# Mutating a nanobody against a DUF6916 family protein

The starting design is a 125-residue nanobody directed at a DUF6916 family protein from Paenibacillus barengoltzii.

Target: MSKQWGYTTAREWIGDSVLVHPEGEEALSLRLVKVIDKGAAGPYEQFSLLFSGAVDRFLRQGLYRVEHPSVGSALWMLVPVGQDEDGYVYEAAFSISKTAESSKREEKRV

Starting nanobody: QVQLVESGGGVVQPGRSLRLSCAASGSVSDIFAMGWYRQAPGKQRELVASIIINPGVTNYADSVKGRFTISRDNSKNTMYLQMNSLKPEDTAVYYCYARKQVYKKYYSEDDYDYWGQGTQVTVSS

Co-folded model of the target and the binder:
């Protein structure tokens, strides 16, 4: 279901949206606004994605199924971290192995 | 640059109540969420309760649901934890916690988490 991707690939998606499927609710589109390099933790590359949501929908912190053509379908932890006039801001944090073998499972691994 | 000061801890008998307070000062307009963590000796720090300032969404650990209530005074930068029906298992140092808002335009790599010094709560018969 999920496709291989990482920090470099995610930066190409700035401006694009992912579709989030909360249980028992309508799907919500989140627009990728920033990719944040968090450095390395041993063999792991760490980074975060920041998303802009909507003013009239709030997502609690939780694990959500998300879809995007370059990601496929994956489960991401989304954390509300801010709010502005355009809506809520969410963070998804990732830690992936820098080895070739581990990089193909970025989302499922952690 | 947020400062958090807890108060209200103490020693009480099982079944009694305490109310903890946390006064926030400094760059308080940047606070997105506040909450309480606790740590008993030899244990990891655990979330007790939290509140997202807007829209006022609360979250509680299962072990305290129905007994503890987190709240804020709208006219002050003060958060409260009402702790009812206290048990010996609630004995811990309680830490006030605040998380700074992330702005999509002004991402900073500075720490977003702020902690108080902690206040001791002891429940003993």
């Amino acid at each position: 279901m999920s496709k291989q991707w990482g920090y470099t690939t995610a930066r190409e998606w700035i401006g694009d949206s992912v579709l989030v499927h909360p249980e028992g609710e309508e799907a919500l589109s989140l627009r990728l606004v920033k990719v944040i390099d968090k450095g390395a933790a041993g063999p792991y590359e760490q980074f975060s994605l920041l998303f802009s949501g909507a003013v009239d929908r709030f997502l609690r912190q939780g694990l959500y199924r998300v879809e995007h053509p370059s990601v496929g379908s994956a489960l991401w932890m989304l954390v509300p971290v801010g709010q502005d006039e355009d809506g809520y801001v969410y963070e998804a944090a990732f830690s992936i192995s820098k080895t070739a073998e581990s990089s193909k499972r970025e989302e499922k691994r952690v | 640059q947020v400062q958090l000061v807890e108060s209200g801890g103490g020693v009480v008998q099982p079944g009694r109540s305490l109310r903890l307070s946390c006064a926030a000062s400094g760059s308080v307009s940047d606070i997105f969420a506040m909450g309480w963590y606790r740590q008993a000796p030899g244990k990891q720090r655990e979330l007790v309760a939290s509140i997202i300032i807007n829209p006022g969404v609360t979250n509680y650990a299962d072990s305290v649901k129905g007994r503890f209530t987190i709240s804020r005074d709208n006219s002050k930068n003060t958060m409260y934890l009402q702790m009812n029906s206290l048990k010996p298992e609630d004995t811990a140092v309680y830490y006030c916690y605040a998380r700074k808002q992330v702005y999509k335009k002004y991402y900073s790599e500075d720490d977003y988490d702020y902690w108080g010094q902690g206040t001791q709560v002891t429940v003993s018969s």

Residues are numbered sequentially along each chain, without an antibody numbering scheme. All structures are computer models, and effects on binding are predicted from them rather than measured.

In CDR1, the nanobody's F32 lies against target P80, V81 and G82. In CDR2, I52, P55 and V57 gather around target F58, while the T58 backbone hydrogen-bonds to target R60. CDR3 meets the target's strands through Q101, V102 and Y107, and its K104 pairs with target D84 and D86.

Each design mutates the incumbent, the best design so far, and is compared with it.

## Design 1: F32P, P55N and K104R

Together these mutations are expected to reduce affinity greatly. They remove the ring lying on target P80–G82, replace the proline against target F58 and Y88, and enlarge the cation facing target D84 and D86. No reliable pose emerges, and their effects cannot be separated.

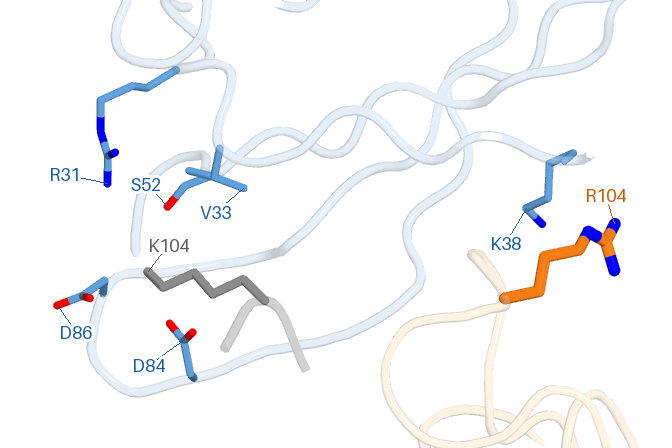
K104R laid onto the earlier pose near target D84 and D86, with the old side chain gray, the new one orange and target residues blue. Dashes in these pictures mark polar contacts in a single prediction; the text goes by what most predictions agree on, which may be fewer bonds.

## Design 2: F32Y

F32Y scores far below the incumbent. Tyrosine keeps the ring that covers target P80–G82, yet its complex cannot be modelled with confidence. The added hydroxyl may be hard to accommodate on this largely nonpolar patch.

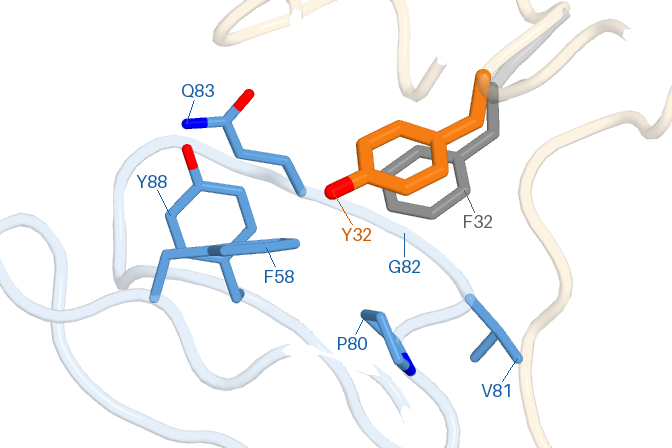
F32Y laid onto the earlier pose beside target P80, V81 and G82.

## Design 3: Y107F

With Y107F, the modelled interaction gets much weaker. The tyrosine rests on target K34 and I36, as phenylalanine plausibly could, but the pose becomes uncertain. The contacts do not explain why the hydroxyl matters.

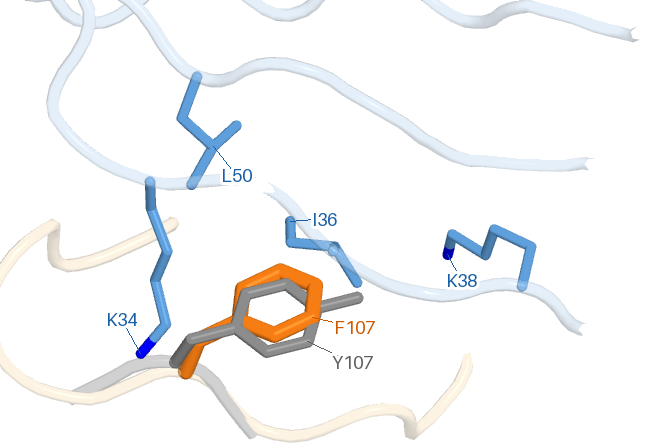
Y107F with target K34, I36, K38 and L50.

## Design 4: F32S, I52K and N54R

This combination scores far below the incumbent. Serine strips away the ring over target P80–G82, lysine puts a charge against target F58, and arginine replaces an asparagine that only grazes target Q83 and Y88. Any of them could contribute to the unsettled pose.

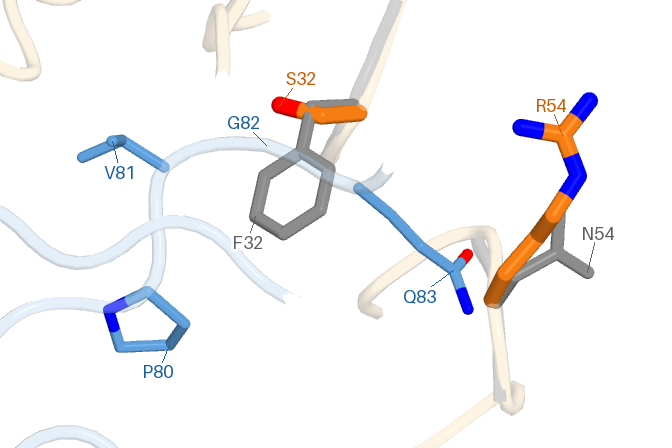
N54R and F32S laid onto the earlier pose near target P80–Q83.

## Design 5: P55L

P55L is expected to reduce affinity. Proline contacts target F58 and Y88, and although leucine is also nonpolar, it yields no dependable pose. Proline's compact shape or its restraint on the backbone may help CDR2 fit here.

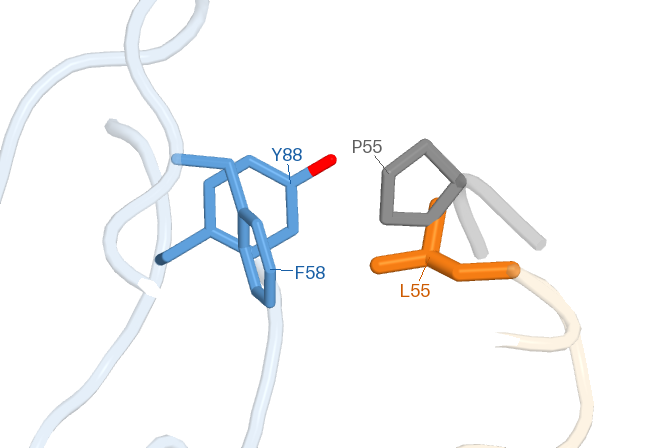
P55L beside target F58 and Y88.

## Design 6: F32S

F32S alone makes the modelled interaction much weaker and leaves the pose unresolved. Serine is probably too small and polar to cover target P80–G82. Taken with F32Y, this suggests that the site wants a large, wholly nonpolar side chain.

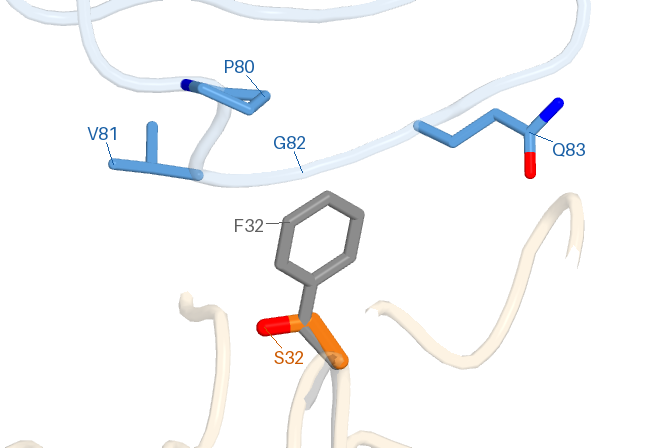
F32S laid onto the earlier pose beside target P80–Q83.

## Design 7: P55R

The P55R design scores below the incumbent. A long, charged side chain replaces the proline against target F58 and Y88, and the nanobody's placement becomes doubtful. Since leucine also falls short, losing proline may matter more than gaining charge.

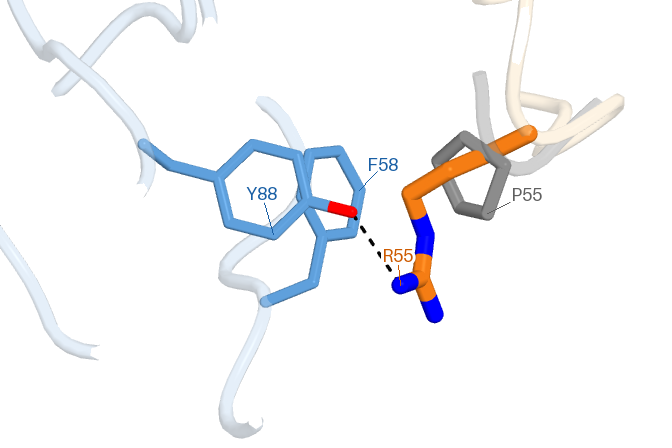
P55R beside target F58 and Y88.

## Design 8: R99M

A large reduction in affinity is expected from R99M. This CDR3 arginine only brushes target V79, V81 and E91, yet methionine gives no trustworthy pose. Attraction to E91 or support for the loop could be involved, but such light contacts leave the cause open.

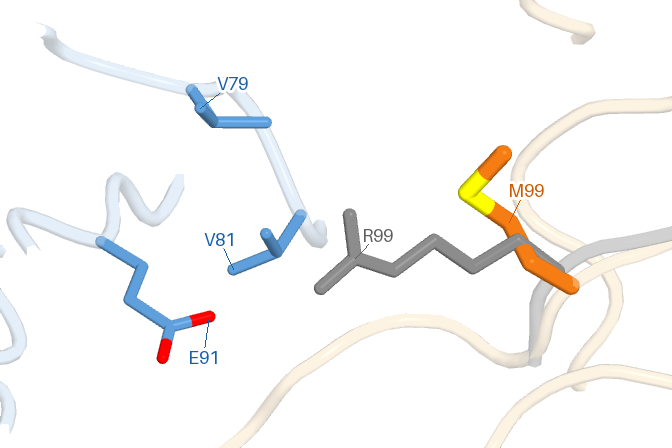
R99M laid onto the earlier pose near target V79, V81 and E91.

## Design 9: N54F, T58E and V102F

The modelled interaction gets much weaker, with no convincing pose. V102 contacts target L50 and V81 and shares a backbone hydrogen bond with V81, an arrangement phenylalanine might crowd. However, the new ring near target Q83 and Y88 and the new charge in CDR2 could also contribute.

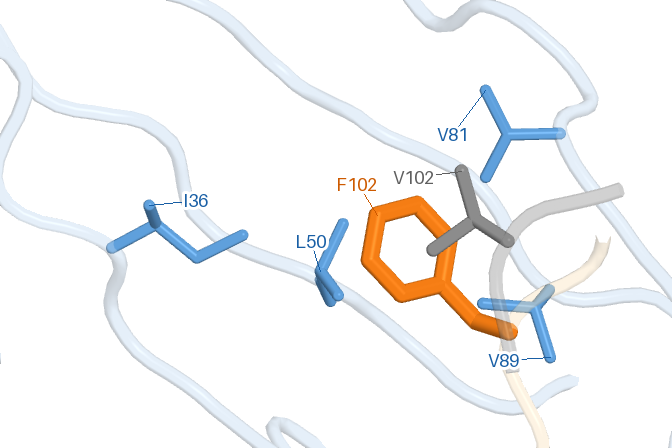
V102F among target I36, L50, V81 and V89.

## Design 10: K104P

K104P is expected to enhance affinity and becomes the incumbent. Lysine's salt bridges to target D84 and D86 give way to proline packing against target V33, L50 and V89, while the nanobody's V102 loses contact with L50. Covering this hydrophobic patch, perhaps with a stiffer loop, appears to outweigh the lost charge pairs.

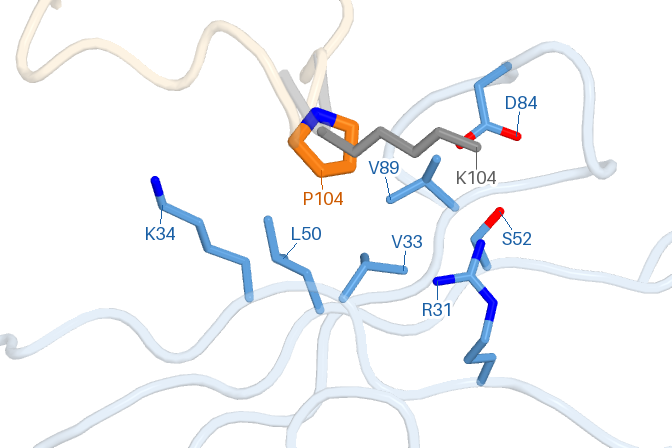
K104P with target V33, L50, V89 and D84.

## Design 11: V102R

V102R scores far below the new incumbent and has no credible pose. Valine both touches target V81 and pairs with its backbone. Arginine, like the earlier phenylalanine, may be too bulky for so close an approach.

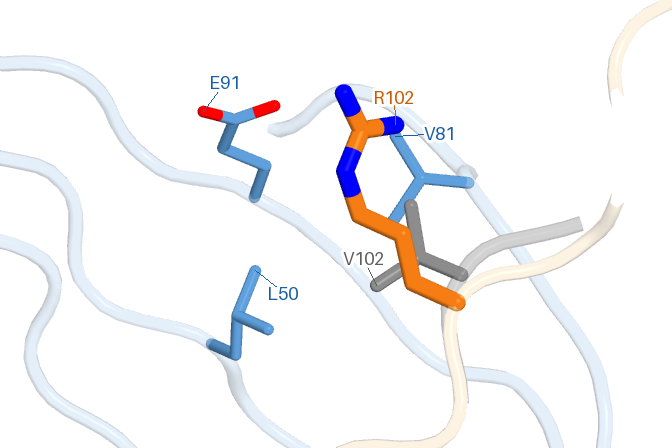
V102R near target L50, V81 and E91.

## Design 12: V57I

V57I weakens the modelled interaction. Isoleucine keeps valine's contact with target F58 but not with R60. Nearby, the nanobody's N54 loses hydrogen bonds to target Q83 and Y88, and P55 leaves target F58, suggesting that the extra carbon displaces the loop.

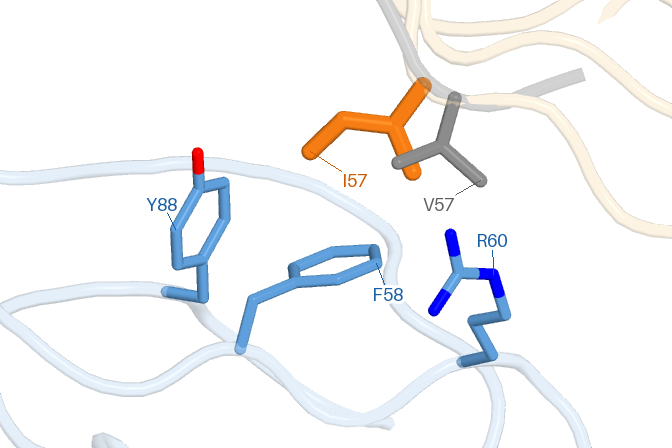
V57I with target F58, R60 and Y88.

## Design 13: V57I and E109D

This pair also scores below the incumbent. The same CDR2 contacts disappear, and neither acid at CDR3 position 109 touches the target consistently. Shortening that side chain evidently does not offset V57I.

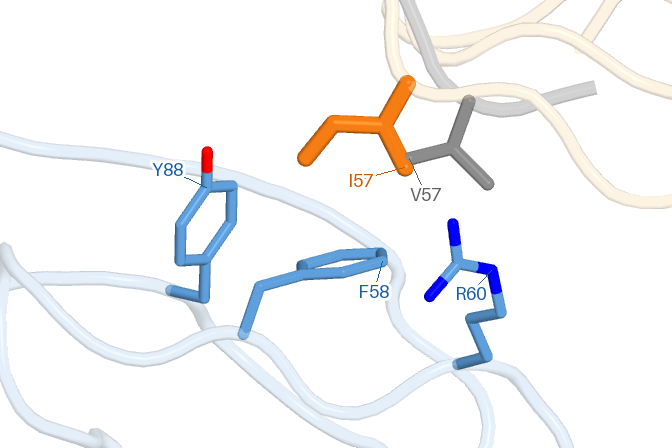
V57I, in the double mutant, near target F58, R60 and Y88.

## Design 14: N59Q, Q101N and D113L

These mutations are expected to enhance affinity, and all three are carried forward. Whereas N59 has no steady contact, the longer Q59 reaches target R60 and Q61 and hydrogen-bonds to the Q61 backbone. N101 preserves glutamine's packing on target G82 and its bond to the Q83 backbone. Neither residue at 113 engages the target steadily.

Elsewhere, the nanobody's F32, Y103 and Y107 gain contacts with target Y88, D84 and L50, respectively. Its N54 loses the bond to target Y88, P55 leaves target F58, and P104 leaves target L50. Q59 is a plausible contributor, but no mutation is tested alone.

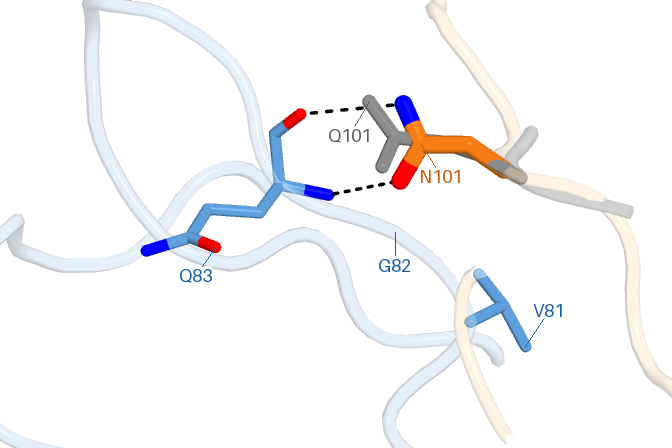
Q101N beside target V81, G82 and Q83.

## Design 15: V57I

On this background, V57I scores above the incumbent and is kept. Isoleucine again holds target F58 and gives up R60, but nothing else is lost. Two of the neighbouring contacts it previously disrupted are already gone, and the nanobody's Q59 now touches target R60, so the added bulk may come at less cost.

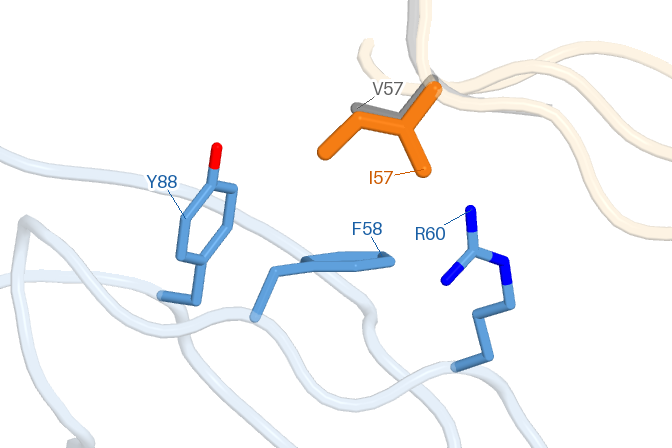
V57I on the updated nanobody, with target F58, R60 and Y88.

## Design 16: T58E

T58E leaves predicted affinity about the same, so threonine stays. Both residues bond to target R60 through their backbone, which probably explains why the side chain matters little.

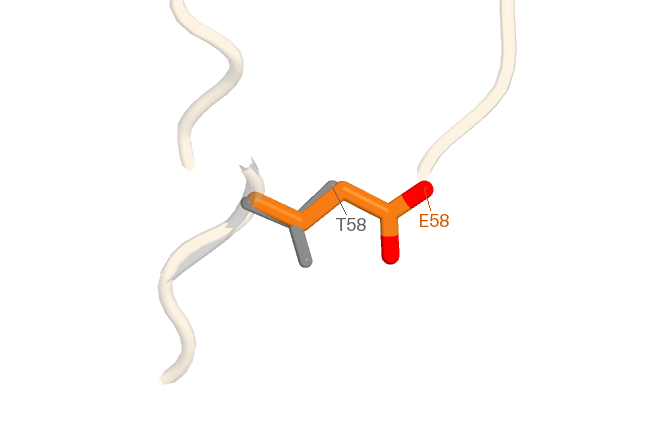
T58E, with no target residue close enough to be drawn.

## Design 17: P55Q and Y103R

The modelled interaction gets stronger, and both mutations are kept. P55 by now only skims target Y88, which may make it easier to replace; glutamine lightly touches target Q83 and Y88. Arginine trades tyrosine's packing on target D84 for glancing contact with Q83 and D84, while the nanobody's K105 gains a salt bridge to target D86. Extra positive charge may suit this acidic stretch, though neither mutation is isolated.

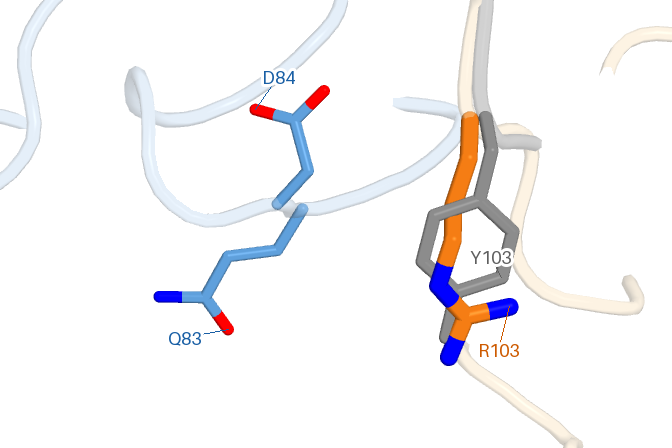
Y103R near target Q83 and D84.

## The resulting nanobody and its interface

Design 17 is the best overall, scoring far above the start with a confidently modelled interface. It carries P55Q, V57I, N59Q, Q101N, Y103R, K104P and D113L.

Final nanobody: QVQLVESGGGVVQPGRSLRLSCAASGSVSDIFAMGWYRQAPGKQRELVASIIINQGITQYADSVKGRFTISRDNSKNTMYLQMNSLKPEDTAVYYCYARKNVRPKYYSEDDYLYWGQGTQVTVSS

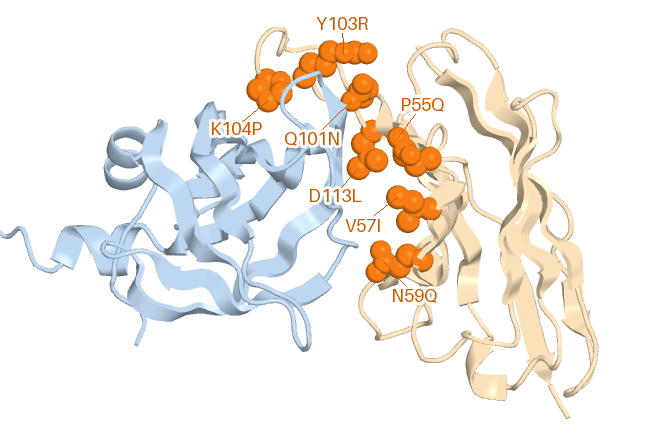
The final complex, with the target pale blue, the nanobody pale orange and side chains that differ from the start as orange spheres.

The predictions favor a nonpolar core around target P80–G82, with phenylalanine at nanobody position 32, a compact valine at 102 pairing with the V81 backbone, and R99 retained alongside. An amide at 101 bonds to the target's Q83 backbone. Proline at 104 covers target V33 and V89, and tyrosine at 107 covers target K34, I36 and L50. Positive charge fits beside the acidic loop, where the nanobody's K105 pairs with target E85 and D86.

In CDR2, the models favor aliphatic side chains at 52 and 57 against target F58, a backbone bond from 58 to target R60, and glutamine at 59 reaching target Q61, which framework residues Y37 and L47 also contact.

They disfavor polar groups at 32, bulk at 102, methionine at 99 and phenylalanine at 107. Preferences at 55 and 57 appear to depend on the surroundings: changes there score poorly while P55 rests on target F58, and feature in higher-scoring designs once that contact is gone.